Design review: a minibinder against a Fusobacterium Xre family antitoxin

The starting design is an 88-residue minibinder that sits with its second and fourth helices against the target, the Xre family antitoxin of a Fusobacterium toxin-antitoxin system. Every structure and outcome here reflects a computed view of the interface, and none is a laboratory measurement.

Target sequence: MINTELLKQKIDSSGYRFSWIAKQLKLSSYGFRKKLNNDTEFKVSEVSKICKILTINDKERDTIFFCKD

Starting design: MKPYSEMTIDELLEEIRKLVKKYANGEDGMTKDDFGEIFYAIVEAAINKLLAAGEREKIPDFADKAAGYLNGPQRALLAEIVSMELPN

The two are predicted to dock like this:
Amino acid sequence: MINTELLKQKIDSSGYRFSWIAKQLKLSSYGFRKKLNNDTEFKVSEVSKICKILTINDKERDTIFFCKD
Amino acid sequence: MKPYSEMTIDELLEEIRKLVKKYANGEDGMTKDDFGEIFYAIVEAAINKLLAAGEREKIPDFADKAAGYLNGPQRALLAEIVSMELPN
């Protein structure tokens, strides 16, 4: 589904707290953790918002969120 | 019950102890996700309180005290929460 390790790297390098990012997406931190771990899917609006927050460009977005084997 | 943000660290530790007992006893049909939501909220409130007080160095002490109530998988979740909230 998504590349968890690449998204974690973006989050870690951002300096933002995990809980703060979750709040921006209107998610509980536990809910955000589930999406990060591929237990539930990100909505399109959530992908758009998190890319804006973390300064993820279109190429990186496709790599992270549209990961195909 | 008052919001977690208004609780002291000792009160938040007691909330964890009560939650773990409730989950272990199967009370209210609590699922793994129900536990995870509540547990994460309590730990997050404690971390927020310590950071707001300028007491980041006390977060490991809180985690050690909380771990005394937890089983292996629950301790792993606690460690994950602390790691994600305090990136390097």

On binder helix 2, Y40 lies against target F18, S29, Y30 and R33. Binder D33 and E37 both rest on target Y30, with D33 hydrogen bonding to it and forming a salt bridge with target K34. Binder E37, E44 and N48 hydrogen bond to target S28, S29 and R17, respectively. On helix 4, binder L77, E80 and M84 gather around target R33, with E80 pairing with its charge and M84 also reaching target F18. Binder E85 forms a salt bridge with target R17 and hydrogen bonds to target S19.

Each design below is made from, and compared with, the best so far, called the working design.

Design 1. With L to F at position 77, predicted binding improves relative to the starting design. The leucine on helix 4 touches only target R33, whereas the phenylalanine also reaches target Y30. A larger, flat ring probably covers the tyrosine and arginine surfaces better. F77 is carried forward.

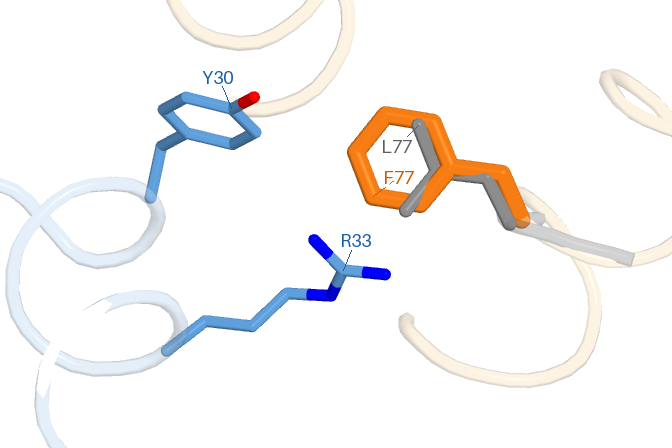
L to F at position 77 beside target Y30 and R33, with the old side chain in gray, the new one in orange and target residues in blue. These views use one predicted model apiece and draw its polar contacts as dashes; the text counts only contacts that most of the models share.

Design 2. Benchmarked against the working design, the variant with K to I at position 32 and Y to I at position 40 ranks lower for predicted binding. Binder position 32 only grazes target Y30 either way. Binder I40 still meets target S29 and Y30 but gives up F18 and R33, while binder E85 picks up contacts with target R17 and the F18 backbone. The missing ring is a plausible cause, though neither substitution is tested alone.

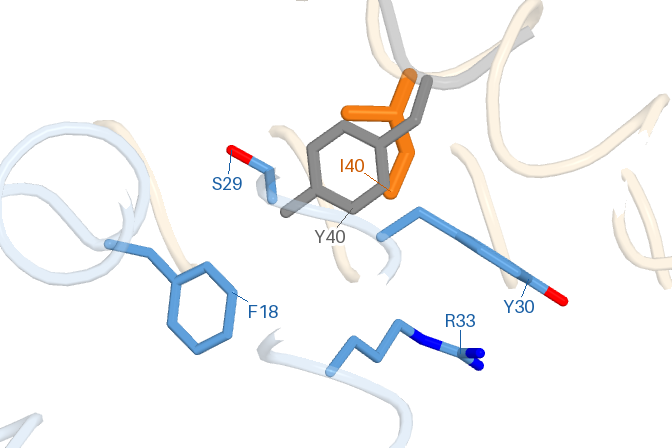
Y to I at position 40, with target F18, S29, Y30 and R33.

Design 3. The expected effect of G to K at position 36 is that binding gets much weaker. The glycine on helix 2 hardly reaches target Y30, while the lysine lies against it. That added contact does not explain the drop, and the working design stays as it is.

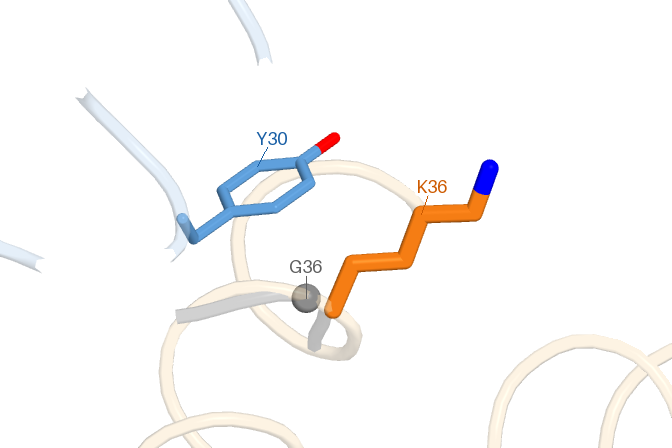
G to K at position 36, with target Y30.

Design 4. With G to N at position 36 and M to Y at position 84, predicted binding deteriorates relative to the working design. Binder N36 rests on target Y30 and hydrogen bonds to it. Binder Y84 keeps the methionine's contact with target F18 and adds R33, but binder F77 and E80 no longer press against that arginine. The new contacts may come at the cost of existing ones, although the substitutions cannot be judged separately.

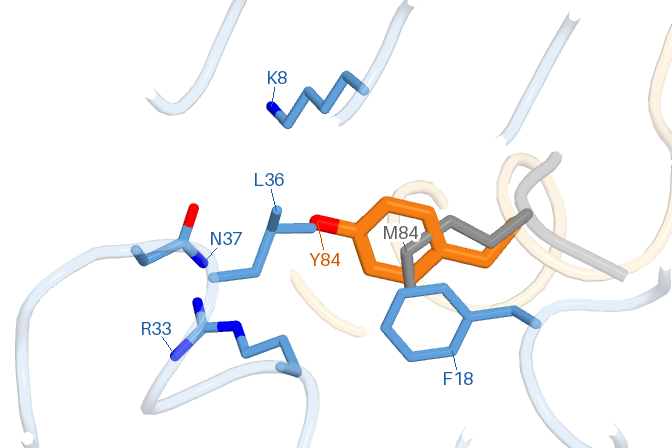
M to Y at position 84, with target K8, F18, R33, L36 and N37.

Design 5. Set against the working design, the variant with A to R at position 76 ranks about equally for predicted binding. Although the position is on helix 4, neither side chain makes a lasting contact with the target, which is probably why a large, charged residue is tolerated. The alanine stays.

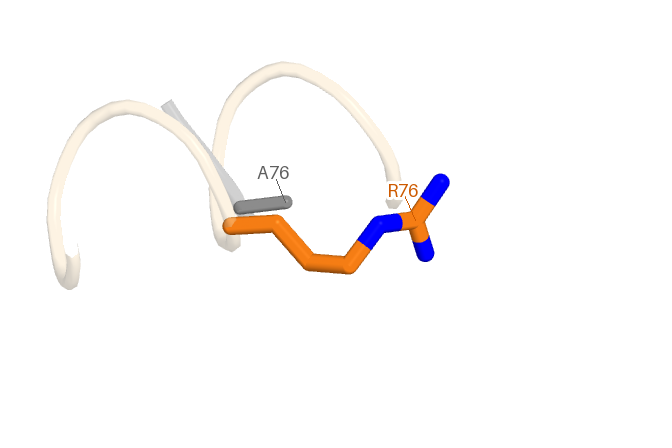
A to R at position 76, with no target residue near enough to draw.

Design 6. The predicted effect of G to D at position 36 and E to A at position 85 is much weaker binding. The variant has no reliable placement on the target, so its contacts cannot be read. Alanine cannot reproduce the bonds that binder E85 makes to target R17 and S19, and the aspartate puts a charge where glycine skims target Y30. Either could contribute.

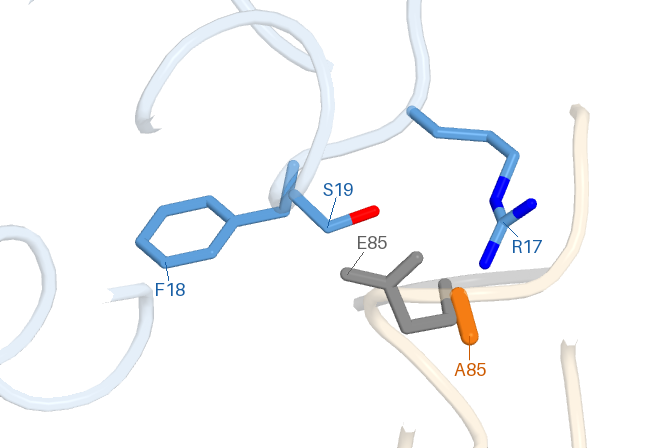
E to A at position 85, laid onto the earlier design's pose, with target R17, F18 and S19.

Design 7. With D to G at position 33, modelled binding deteriorates relative to the working design. The aspartate rests on target Y30, hydrogen bonds to it and pairs with target K34, whereas glycine keeps only a glancing touch on Y30. As a lone substitution, this suggests that those interactions matter, though glycine may also loosen the helix.

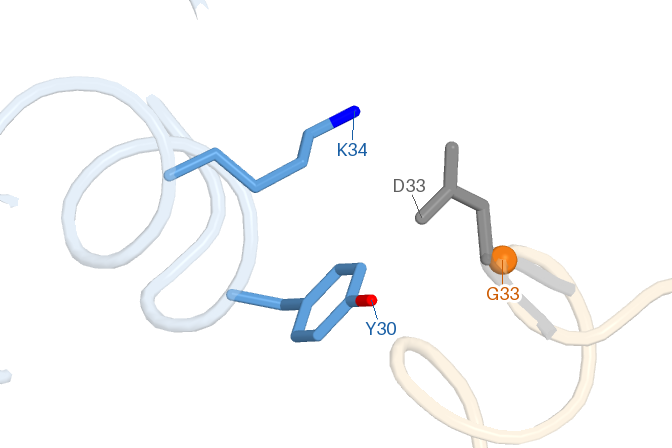
D to G at position 33, with target Y30 and K34.

Design 8. Benchmarked against the working design, Y to F at position 40 ranks about the same for predicted binding. The ring still meets target F18, S29, Y30 and R33, so the hydroxyl appears dispensable. Elsewhere, binder E85 loses its packing against target S19 at no evident cost. The working design keeps its tyrosine.

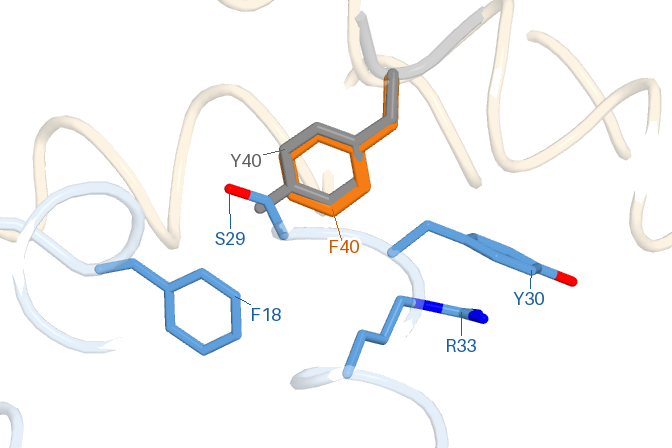
Y to F at position 40, with target F18, S29, Y30 and R33.

Design 9. The expected effect of Y to A at position 40 and E to Y at position 85 is that binding gets far weaker. No dependable arrangement of the complex emerges. The pair removes both the ring that covers target F18, S29, Y30 and R33 and the charge that pairs with target R17, plausibly undermining both binding helices at once.

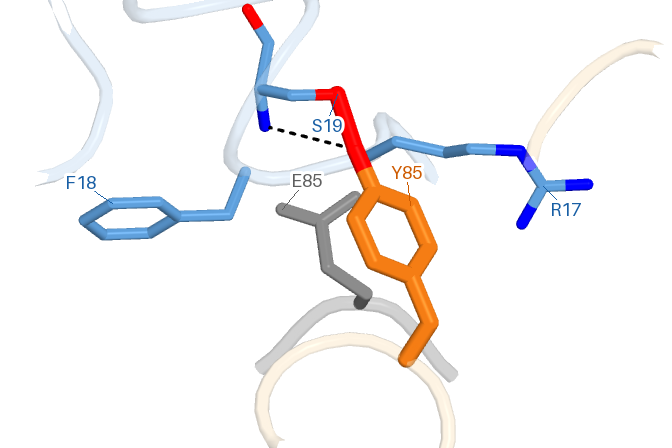
E to Y at position 85, with target R17, F18 and S19.

Design 10. With E to R at position 37 and Y to W at position 40, predicted binding declines relative to the working design. The tryptophan touches the same target residues as the tyrosine. The arginine stays against target Y30 but lacks the glutamate's hydrogen bond to target S28, and it brings positive charge to an already basic surface. That makes it the likelier cause, although this design does not isolate it.

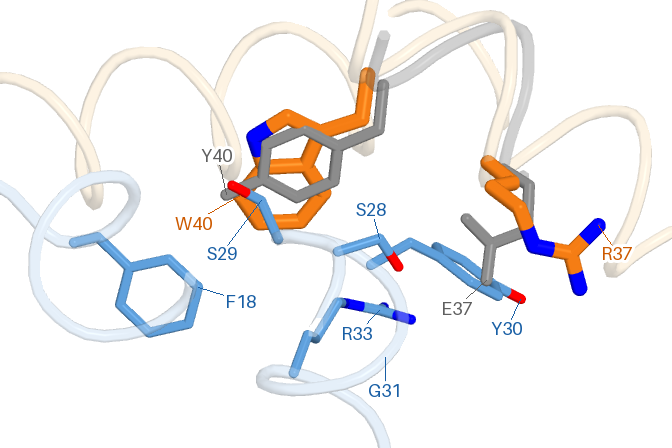
Y to W at position 40 and E to R at position 37, with target F18, S28, S29, Y30 and R33.

Design 11. Compared with the working design, the variant with E to D at position 85 and P to I at position 87 ranks about equally for computed binding. The shorter acid keeps the salt bridge to target R17 and the hydrogen bonds to target S19, trading its packing on S19 for a hydrogen bond to the target F18 backbone. In the binder's loop, I87 reaches target D12, where the proline has no steady contact. An acid of either length seems workable at position 85, at least in this pairing. Neither substitution is kept.

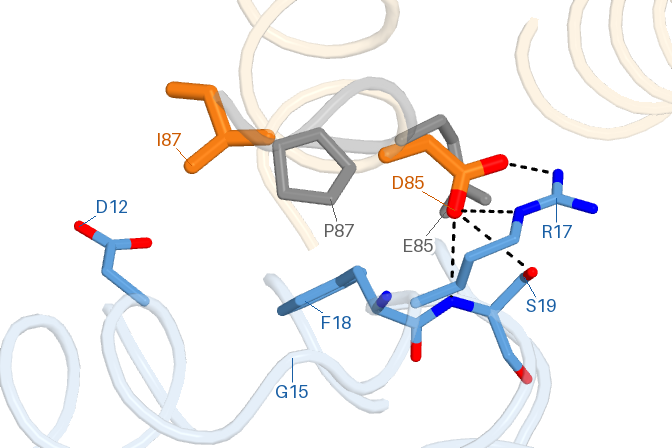
E to D at position 85 and P to I at position 87, with target D12, R17, F18 and S19.

Design 12. The predicted effect of E to Y at position 44 and F to Y at position 77 is much weaker binding. Where this variant sits is uncertain. In the working design, E44 touches target S19 and hydrogen bonds to target S29, while F77 lies on target Y30 and R33. A bulky ring may not fit the first site, or a hydroxyl may be unwelcome at the second.

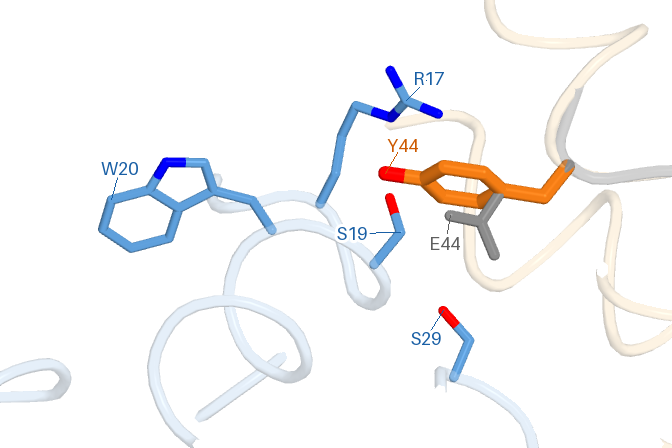
E to Y at position 44, laid onto the earlier design's pose, with target R17, S19, W20 and S29.

Design 13. With E to D at position 37 and E to R at position 80, predicted binding deteriorates sharply relative to the working design. The binder cannot be placed with confidence. The arginine replaces the salt bridge partner of target R33 with a like charge, which would be expected to repel it, and the shorter acid may fall short of target S28. Their shares in the loss are unknown.

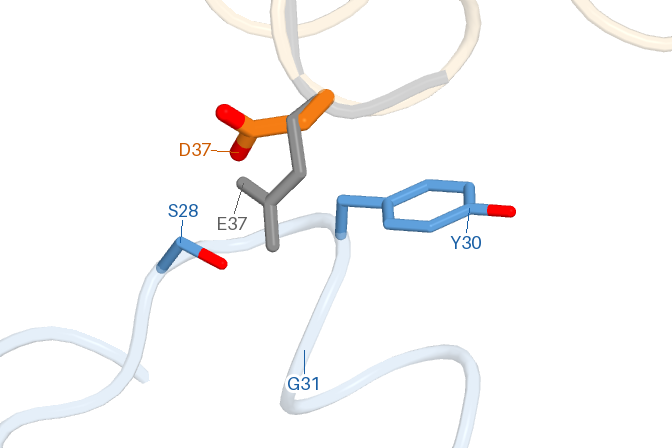
E to D at position 37, laid onto the earlier design's pose, with target S28, Y30 and G31.

Design 14. Benchmarked against the working design, the variant with Y to W at position 40 and M to Y at position 84 ranks higher for predicted binding. Binder W40 retains target F18, S29, Y30 and R33, while binder Y84 extends beyond target F18 to K8, R33 and L36. Binder F77 and E80 give up their packing on target R33, and binder E85 loses its hydrogen bond to the target S19 backbone. Broader aromatic coverage seems to outweigh these losses. Each substitution has appeared in a lower-ranked design, which casts suspicion on their partners in designs 4 and 10, though the two rings may instead work best together. Both are carried forward.

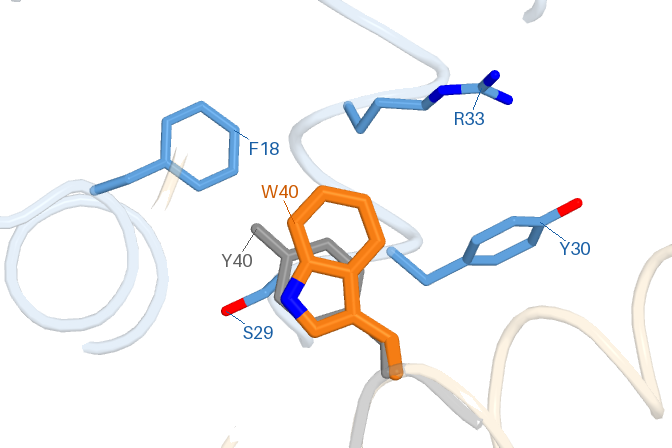
Y to W at position 40, with target F18, S29, Y30 and R33.

Design 15. The expected effect of G to K at position 36 and A to V at position 63 is that binding gets stronger. The lysine lies against target Y30, which the glycine only brushes, and binder Y84 gains a hydrogen bond to target N37. Position 63, on binder helix 3, makes no steady target contact before or after. The same lysine, with the same contact, fares far worse in design 3, so its effect appears to depend on the presence of binder W40, Y84 or V63. The contacts do not say which. Both substitutions join the working design.

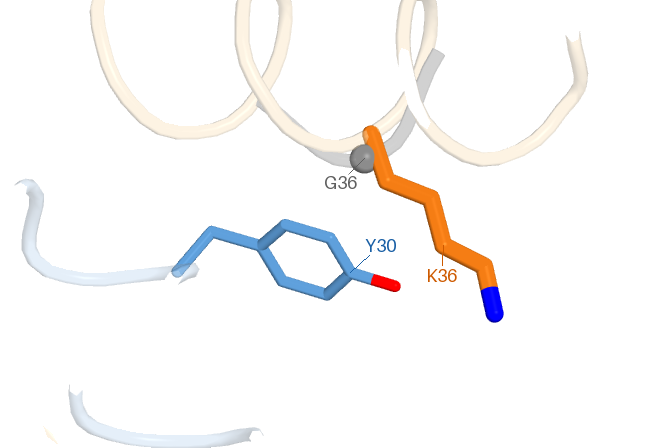
G to K at position 36, with target Y30.

Design 16. With I to D at position 47 and F to I at position 77, modelled binding falls steeply relative to the working design. No trustworthy pose is found. Binder I47 only skims target R17, and although an acid might seem to suit that arginine, it could disturb the binder's own packing. The other substitution removes the ring lying on target Y30, so either may be responsible.

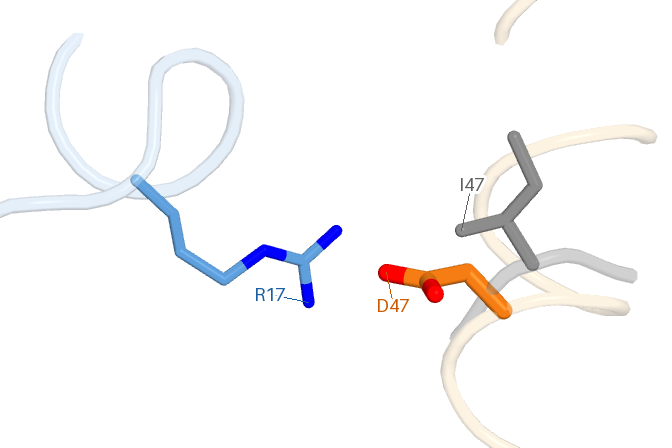
I to D at position 47, laid onto the earlier design's pose, with target R17.

Design 17. Set against the working design, the variant with K to W at position 36 and E to Y at position 85 ranks far lower for predicted binding. Its position on the target is unresolved. Tryptophan may be too bulky where the lysine meets target Y30, and tyrosine cannot keep the salt bridge to target R17. As in designs 6 and 9, removing the acid at position 85 accompanies a large drop, but always alongside another substitution.

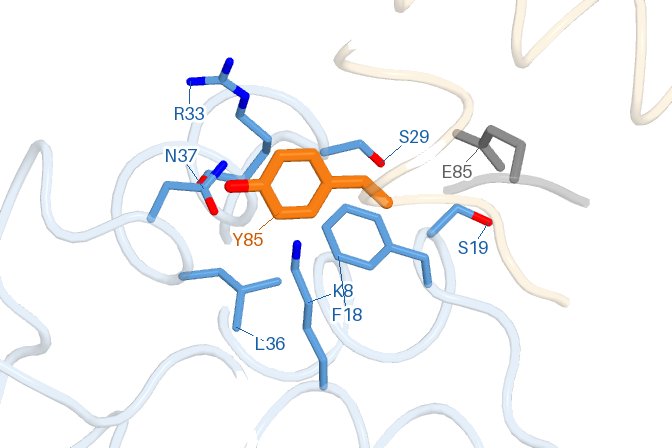
E to Y at position 85, laid onto the earlier design's pose, with target residues including F18, S19 and R33.

Design 18. The predicted effect of D to S at position 33 and P to R at position 87 is that binding gets much weaker. Serine loses the hydrogen bond and close packing with target Y30 and the salt bridge to target K34, leaving only faint contact. Binder position 87 scarcely reaches target D12 either way, and a hydrogen bond gained between binder E85 and target S19 does not compensate. The direction agrees with design 7, though the arginine may add to the loss.

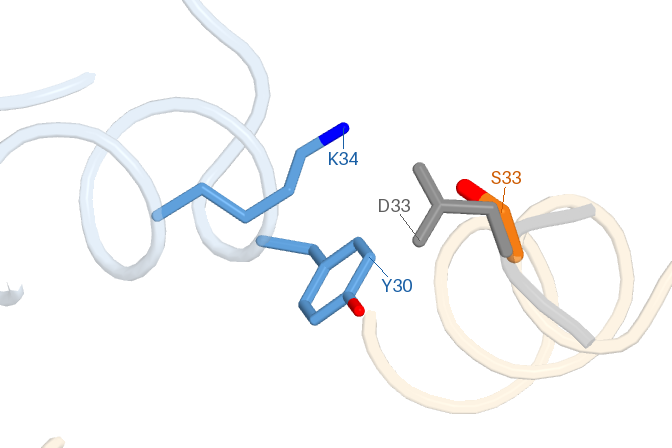
D to S at position 33, with target Y30 and K34.

The best design overall is design 15. It carries G to K at position 36, Y to W at position 40, A to V at position 63, L to F at position 77 and M to Y at position 84. It ranks far above the starting design for predicted binding, and its interface is modelled with confidence.

Final design: MKPYSEMTIDELLEEIRKLVKKYANGEDGMTKDDFKEIFWAIVEAAINKLLAAGEREKIPDFVDKAAGYLNGPQRAFLAEIVSYELPN

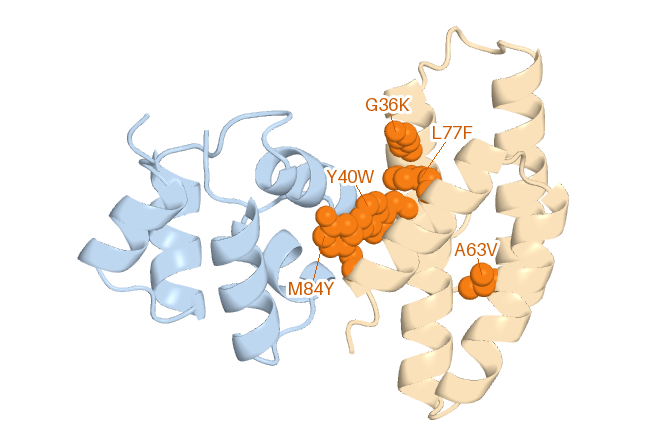
The whole final complex, with the target in pale blue, the binder in pale orange and the side chains that differ from the start as orange spheres.

Against this target, the predictions favor aromatic side chains over the patch formed by target F18, Y30 and R33. Phenylalanine at binder position 77 is the only gain traced to a single substitution. At position 40, phenylalanine does about as well as tyrosine, and tryptophan is favored together with tyrosine at position 84.

Around those rings, the predictions favor acids facing the target's basic residues: binder D33 with target K34, binder E80 with target R33, and binder E85, or possibly aspartate, with target R17. The evidence is most direct for D33, since the others are changed only in pairs. The best design also keeps the hydrogen bonds from binder E37, E44 and N48 to target S28, S29 and R17.

The changes to avoid, judging largely from paired substitutions, are removing or reversing the interface acids and replacing the rings at positions 40 and 77 with smaller aliphatic side chains. Position 36 calls for caution, because lysine is favored there only in the design that also has W40, V63 and Y84. An added contact does not by itself mean better predicted binding.